User: The target is a winged helix-turn-helix transcriptional regulator from Pseudomonadota: MRHLDSSHIHQLADMFRLLGDPSRLRLVVTLCGGALPATTAAEAAGLSPQLASHHLRLLKAARLVRGIRHGRQIFYDVADDHVRHMLADMAAHVAEPHKEDSALDDHLEHTA

The starting design is a 63-residue minibinder: SEEEKEERKEERADEIDDYADFYVMAIMREGEENGESEEEVFEKILKVMKAADKLIDEVFDAQ

Predicted complex (target, then binder):
């Protein structure tokens, strides 16, 4: 987190703002599993091809995903391992039991 | 060679996309500053993306 100036904070805020949309977030999470053409990513994320294509290009413009060109076709991937690791860490965080509630529930379950 | 010609087309297509990406981010920043709705901003971005797609098609359709 070193060397973040005001410009970098704005760029980072834009990235999080874009990820705050469930459809865009689902697309990026899908791409964490590997590069995909837009149509395949759309299917995996449950989106129409048109909506997925627009979101992917927006995510690319914000540097959350990158395009890998093969002729006219673009395969999309997460921009780099920084983005991939951040999403993986946040997913792991969300999946962890809430300490106060989970400790009580776990105790009751084990005694049953 | 045909391979070199195709590589130059791909490079030009990438340049067009990079320029479009710059405008998309500028539109997003301006929309937030001006309090535009997400739909208003999206429509402006869509126009930039369509224009970029058209230019890229022209690159690949050229001799």
């Amino acid at each position: 987190m070193r060397h973040l100036d005001s410009s970098h904070i704005h760029q980072l805020a834009d990235m999080f703002r874009l990820l705050g949309d469930p459809s865009r977030l689902r697309l990026v999470v899908t791409l964490c599993g590997g590069a995909l053409p837009a149509t395949t990513a759309a299917e995996a994320a449950g989106l129409s091809p048109q909506l997925a294509s627009h979101h992917l290009r927006l995510l690319k413009a914000a540097r959350l995903v990158r395009g890998i060109r093969h002729g006219r076709q673009i395969f999309y991937d997460v921009a780099d391992d920084h983005v991939r690791h951040m999403l993986a860490d946040m997913a792991a965080h969300v999946a962890e039991p809430h300490k106060e509630d989970s400790a009580l529930d776990d105790h009751l379950e084990h005694t049953a | 060679s045909e391979e070199e010609k195709e590589e130059r087309k791909e490079e030009r297509a990438d340049e067009i996309d990079d320029y479009a990406d710059f405008y998309v981010m500028a539109i997003m920043r301006e929309g937030e500053e001006n309090g535009e709705s997400e739909e208003e901003v999206f429509e402006k971005i869509l126009k930039v993306m369509k224009a970029a797609d058209k230019l890229i098609d022209e690159v690949f359709d050229a001799q």

Where does it sit?

Model: Its two helices cover a nonpolar patch formed by target Leu18, Leu58, Ala61 and Ala62. Acidic binder residues pair with target Arg57 and Lys60 on a helix, Arg69 on a strand and Arg72 in a loop. All structures and outcomes here are computed predictions, not laboratory measurements.

User: With the starting design as the reference, what do Asp17Gln and Met28Val do?

Model: The mutant ranks lower. In the reference's first helix, Asp17 forms a salt bridge with target Arg69, and Met28 rests against target Leu18 and Leu58. Glutamine lacks the charge and valine the reach, so either could be responsible, but the mutant cannot be placed reliably enough to tell.

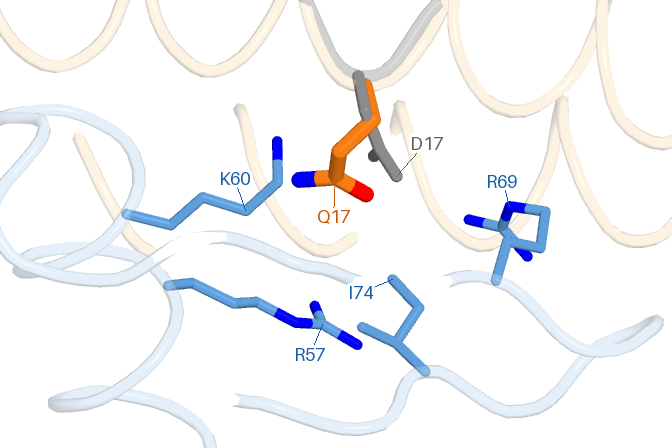
Asp17Gln is shown with the old side chain gray, the new one orange, and target Arg57, Lys60, Arg69 and Ile74 blue. In every panel, a dashed line is a polar contact in that particular model; a bond that most other predictions lack is treated as absent in the text.

User: What about Ala13Trp with Asp14Trp?

Model: Predicted affinity decreases sharply. Binder Ala13 normally lies against target Arg69, while binder Asp14 pairs with its charge. Two bulky rings may crowd that arginine as well as removing a salt bridge, though their placement is uncertain.

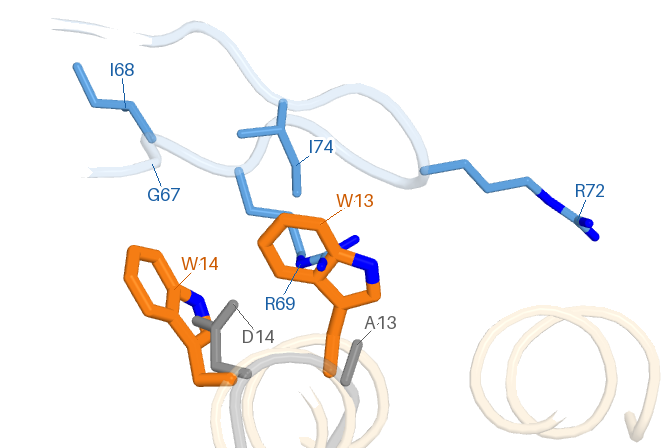
Ala13Trp and Asp14Trp are overlaid on the reference pose near target Arg69, Arg72 and Ile74.

User: And Ala13Lys with Glu32Thr?

Model: This mutant is predicted to bind far more weakly, and its position is unresolved. Lysine would put a positive charge beside target Arg69. Threonine cannot keep binder Glu32's salt bridge to target Arg17, although it removes a like charge near target Asp14.

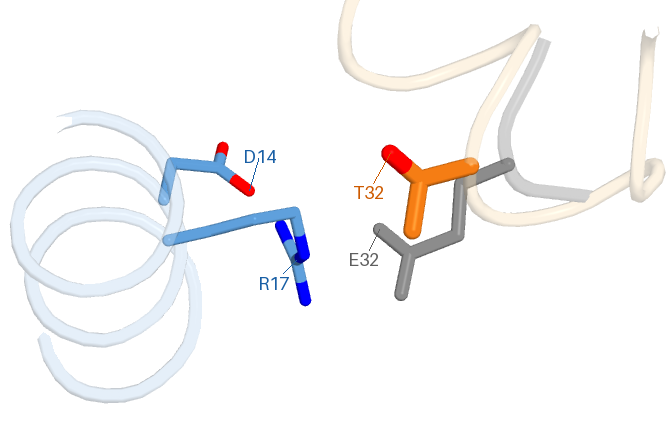
Glu32Thr is overlaid on the reference pose beside target Asp14 and Arg17.

User: How do Ala13Glu and Phe60Asn fare?

Model: They rank far lower, with no dependable binding arrangement. Glutamate's charge should suit target Arg69, but it may not fit where alanine does. Asparagine also gives up the aromatic ring that binder Phe60 lays against target Gly71 and Arg72.

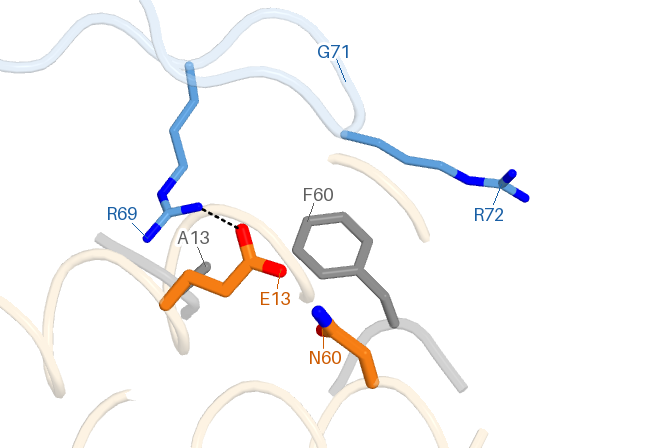
Phe60Asn and Ala13Glu appear with target Arg69, Gly71 and Arg72.

User: What happens with Glu38Asp, Phe60Leu and Asp61Asn?

Model: Predicted affinity decreases. In the binder's second helix, position 38 loses its salt bridge to target Arg24, Leu60 only grazes target Arg69 and Gly71, and Asn61 offers target Arg72 a hydrogen bond instead of a charge pair. Binder Asp57 also loses its bridge to that arginine, suggesting a looser hold on the loop.

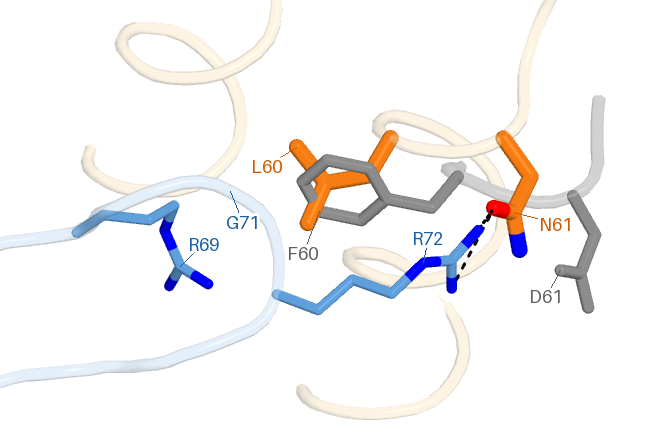
Phe60Leu and Asp61Asn are drawn beside target Arg69, Gly71 and Arg72.

User: And Asp21Gln with Asp61Trp?

Model: The mutant is far inferior by the score. In the reference, binder Asp21 pairs with target Lys60, and binder Asp61 with target Arg72. Neutralizing both plausibly removes an anchor from each helix, though the new contacts cannot be established.

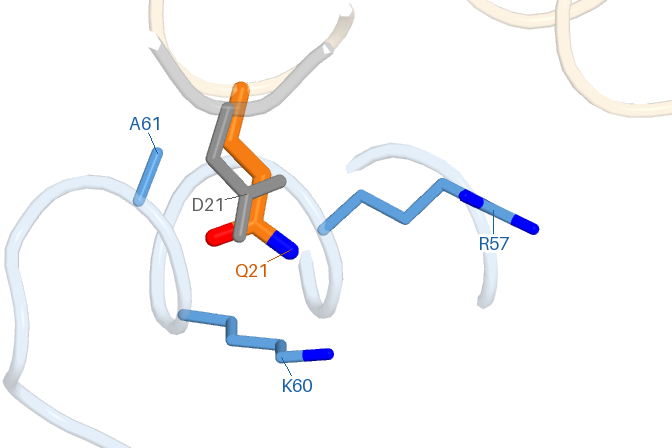
Asp21Gln is shown with target Arg57, Lys60 and Ala61.

User: What do Ala13Asp and Leu46Gln give?

Model: Predicted affinity decreases greatly, again without a reliable placement. Polar side chains replace nonpolar ones that meet target Arg69 and His54. Ala13 replacements fare badly whether aromatic, basic or acidic, which suggests a snug site, but each comes with a second mutation.

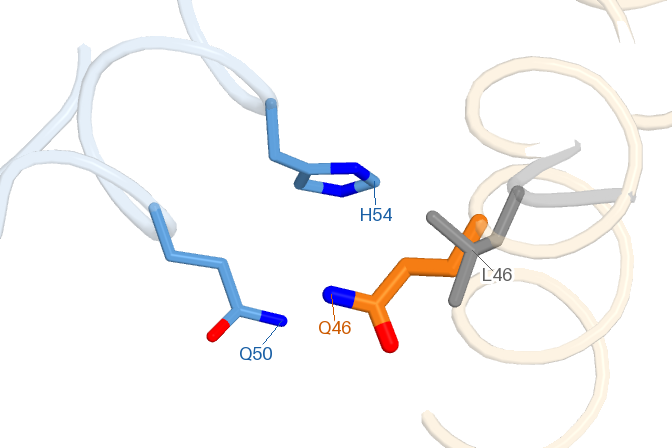
Leu46Gln appears near target Gln50 and His54.

User: How about Met28Leu, Glu32Arg and Phe60Leu?

Model: The mutant ranks about the same, so the reference stays. Binder Arg32 pairs with target Asp14 instead of Arg17 and touches target His10. Leu28 keeps target Leu18 but not Leu58, while Leu60 keeps target Arg72 but not Gly71. Better charge matching may offset the reduced packing.

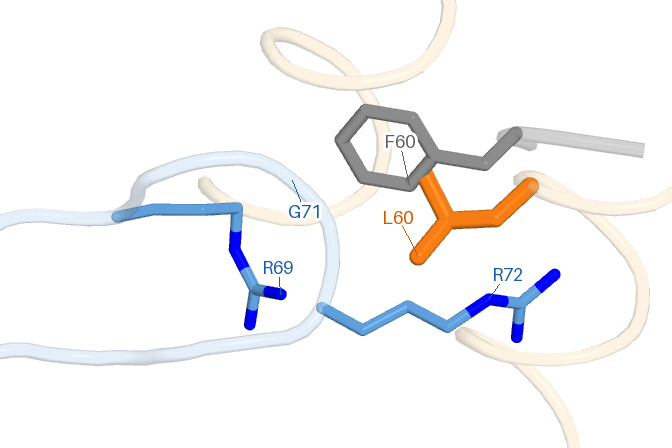
Phe60Leu is drawn with target Arg69, Gly71 and Arg72.

User: What about Glu6Met, Asp14Asn and Ala20Ser?

Model: This mutant is predicted to bind far more tightly and becomes the reference. Binder Asn14 replaces a salt bridge to target Arg69 with a hydrogen bond and packing. A neutral amide may suit because binder Asp17 already supplies a countercharge. Met6, like the glutamate before it, only brushes target Gly71, Ser20 lightly touches target Arg57, and binder Met49 gains contact with target His54. These modest shifts do not fully explain the gain or single out one mutation.

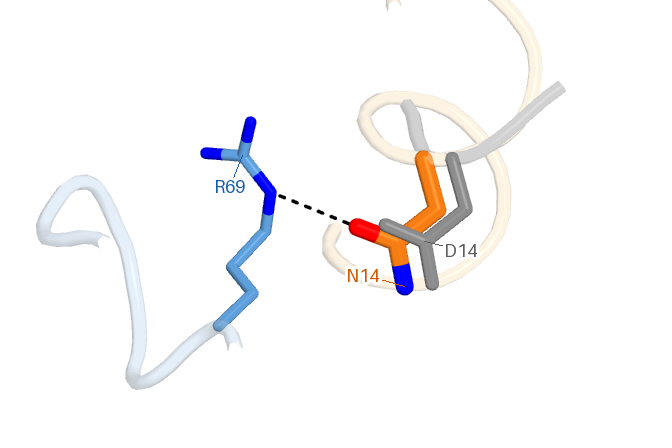
Asp14Asn is shown beside target Arg69.

User: And Met25Leu with Glu32Arg?

Model: Predicted affinity is essentially unchanged, and neither mutation is kept. Leu25 retains target Ala61 but loses methionine's contacts with target Asp14 and Ala62. Arg32 again meets target His10 and pairs with target Asp14, but sits near the positive target Arg17, apparently trading one repulsion for another.

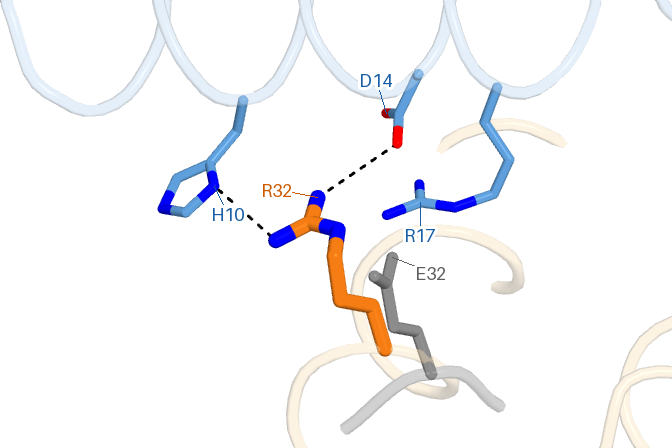
Glu32Arg appears among target His10, Asp14 and Arg17.

User: What do Phe42Thr and Ile56Glu do?

Model: The mutant ranks higher and is the new reference. Where Ile56 hardly meets target Arg69, Glu56 forms a salt bridge. Thr42 gives up phenylalanine's contact with target His54, while binder Leu46 settles against that histidine. The added charge pair is a plausible cause, though it is not isolated.

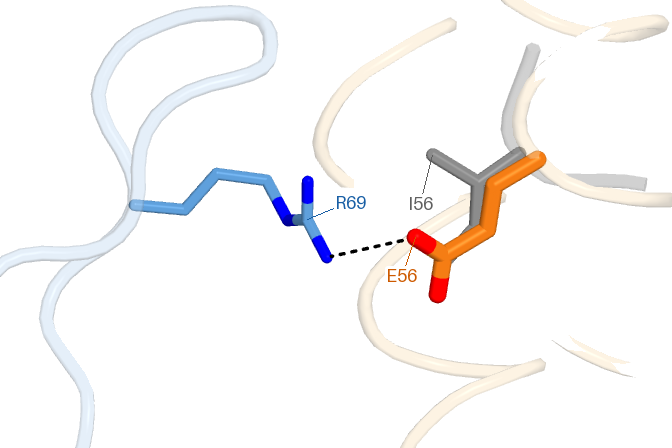
Ile56Glu is drawn next to target Arg69.

User: How do Met6Glu and Ile45Ala fare?

Model: They are predicted to make the design bind more weakly. Binder position 6 only skims target Gly71 either way. Alanine loses most of Ile45's contact with target Leu58, and binder Met49 leaves target His54. Thinner nonpolar packing may be the cost, although the restored charge at position 6 could contribute.

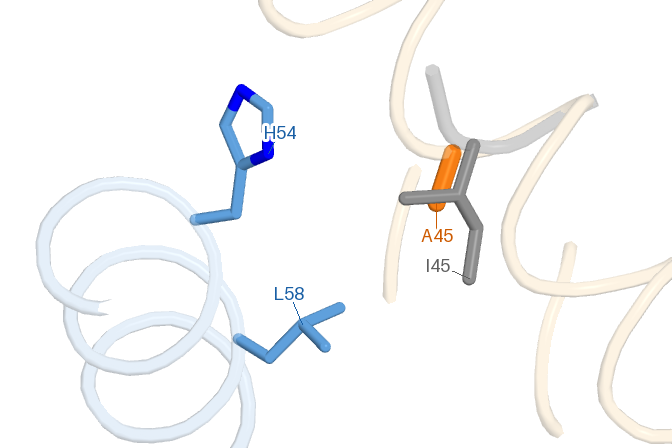
Ile45Ala is shown with target His54 and Leu58.

User: What about Asp17Thr, Asp53Ile and Phe60Gln?

Model: The mutant ranks far lower. It removes the acids paired with target Arg69 and Arg57, along with the ring covering target Gly71 and Arg72. No trustworthy arrangement emerges, perhaps because separate anchors disappear together.

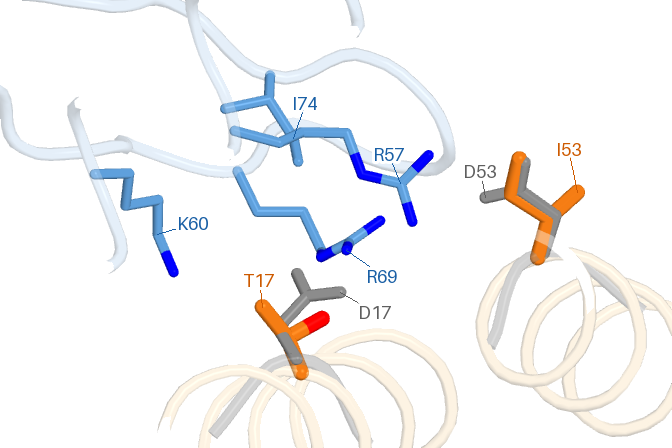
Asp17Thr and Asp53Ile are overlaid on the reference pose near target Arg57, Lys60, Arg69 and Ile74.

User: And Asp53Glu, Asp57Gly and Asp61Glu?

Model: Predicted affinity decreases steeply. Glu53 still pairs with target Arg57, although binder Met49 loses its backbone hydrogen bond there. Neither Gly57 nor Glu61 preserves aspartate's salt bridge to target Arg72, so side-chain length may matter alongside charge. Glycine may also destabilize the helix.

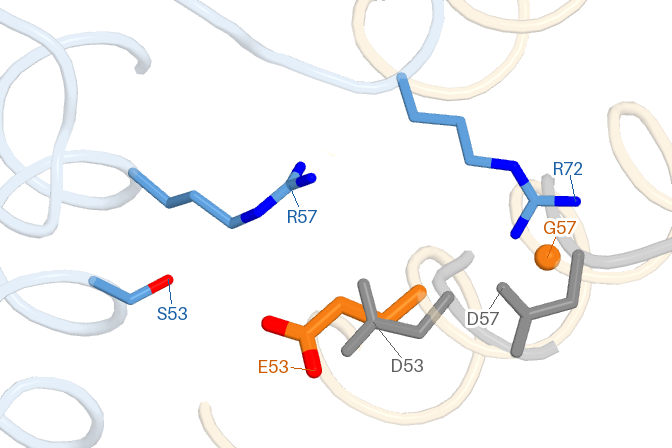
Asp53Glu and Asp57Gly appear with target Ser53, Arg57 and Arg72.

User: What happens with Asp17Leu and Ser20Asp?

Model: This mutant is far inferior by the score. Leu17 trades the salt bridge to target Arg69 for contacts with target Lys60 and Ile74. Asp20 pairs with target Arg57, where serine has no lasting contact, and binder Glu10 and Asn14 rearrange around target Arg69. The new contacts seemingly cannot replace Asp17, consistent with the mutants carrying glutamine or threonine there.

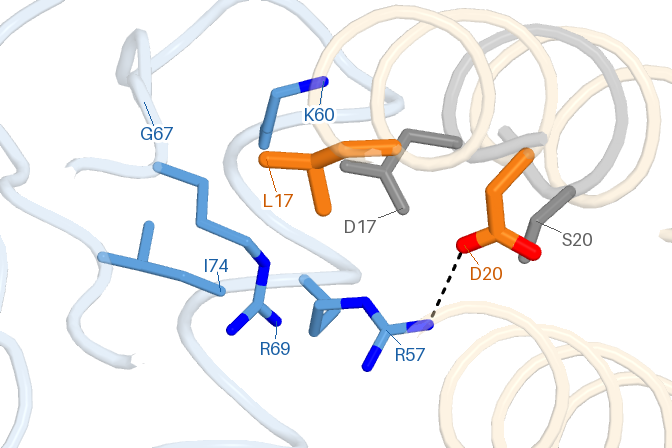
Asp17Leu and Ser20Asp are drawn near target Arg57, Lys60, Arg69 and Ile74.

User: How about Met28Leu with Met49Trp?

Model: Predicted affinity increases, and this mutant becomes the reference. Trp49 lies against target His54, Arg57 and Leu58 as methionine does, though without the backbone hydrogen bond to that arginine. Leu28 has only faint contact with target Leu18, where Met28 sits firmly, and binder Ile45 and Leu46 lose contact with target Leu58 and His54. The broad indole ring may cover this surface better, but the two mutations cannot be separated.

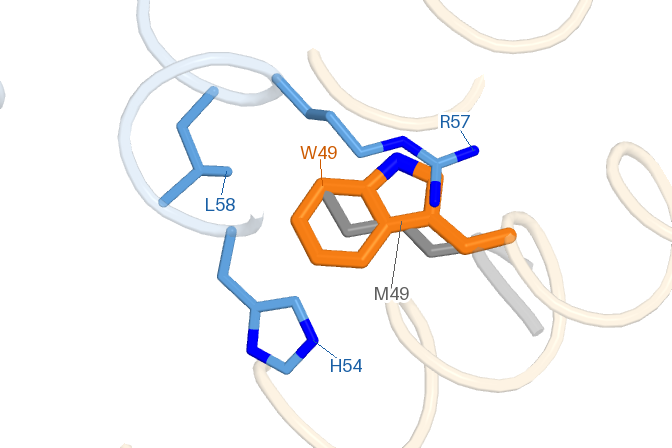
Met49Trp is shown against target His54, Arg57 and Leu58.

User: What do Arg29Ser, Trp49Asn and Asp53Gln give?

Model: The mutant is predicted to bind far more weakly. Ser29 loses arginine's contact with target His10 and its salt bridge to target Asp14. Asn49 reaches only target Arg57, which Gln53 now merely brushes. Binder Asp17 picks up that arginine, but binder Glu32 separates from target Arg17. Lost packing and lost charge pairs probably both contribute.

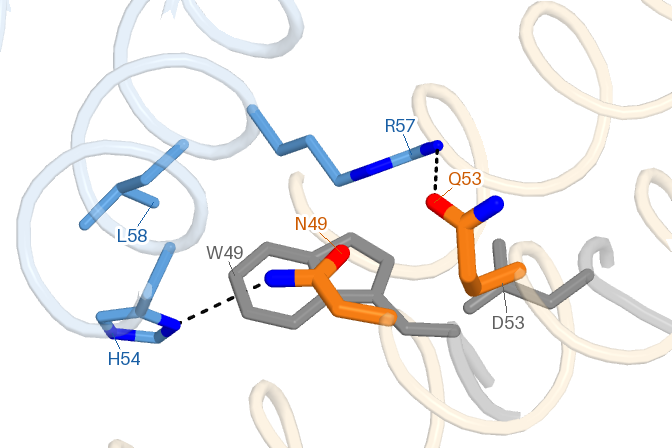
Trp49Asn and Asp53Gln appear beside target His54, Arg57 and Leu58.

User: Which design ranks highest overall?

Model: The one carrying Glu6Met, Asp14Asn, Ala20Ser, Met28Leu, Phe42Thr, Met49Trp and Ile56Glu ranks far higher than the start and has a confidently predicted interface. Its sequence is: SEEEKMERKEERANEIDDYSDFYVMAILREGEENGESEEEVTEKILKVWKAADKLEDEVFDAQ

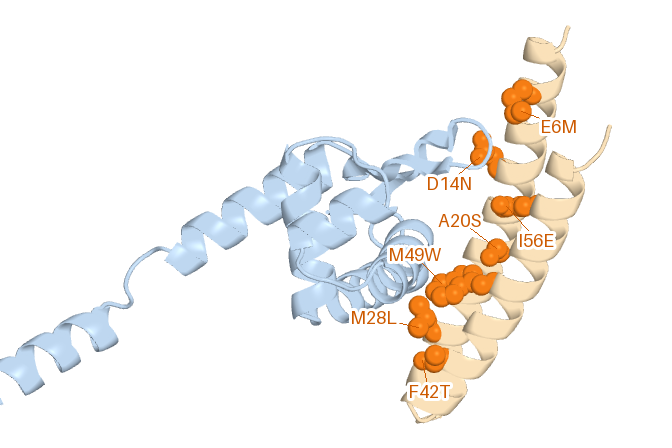
The final complex shows the target in pale blue, the binder in pale orange, and side chains that differ from the start as orange spheres.

User: What does this target want from a binder?

Model: The predictions favor well-placed acids facing its basic residues: binder Asp17 and Glu56 for target Arg69, binder Asp21 for target Lys60, binder Asp53 for target Arg57, and binder Asp57 and Asp61 for target Arg72. Beside target Arg69, they also favor a small Ala13 and accept a neutral, hydrogen-bonding Asn14.

For packing, the preferred design lays a large aromatic at position 49 across target His54, Arg57 and Leu58, nonpolar Val24 and Met25 against target Ala61, and Phe60 along the target loop. Binder Arg29 pairs with target Asp14, while position 32 appears to tolerate either charge.

Because the mutations come in groups, these preferences are inferences. The predictions argue against enlarging binder Ala13, removing the anchoring aspartates, putting glycine in the second helix, or placing polar amides at binder positions 49 and 60.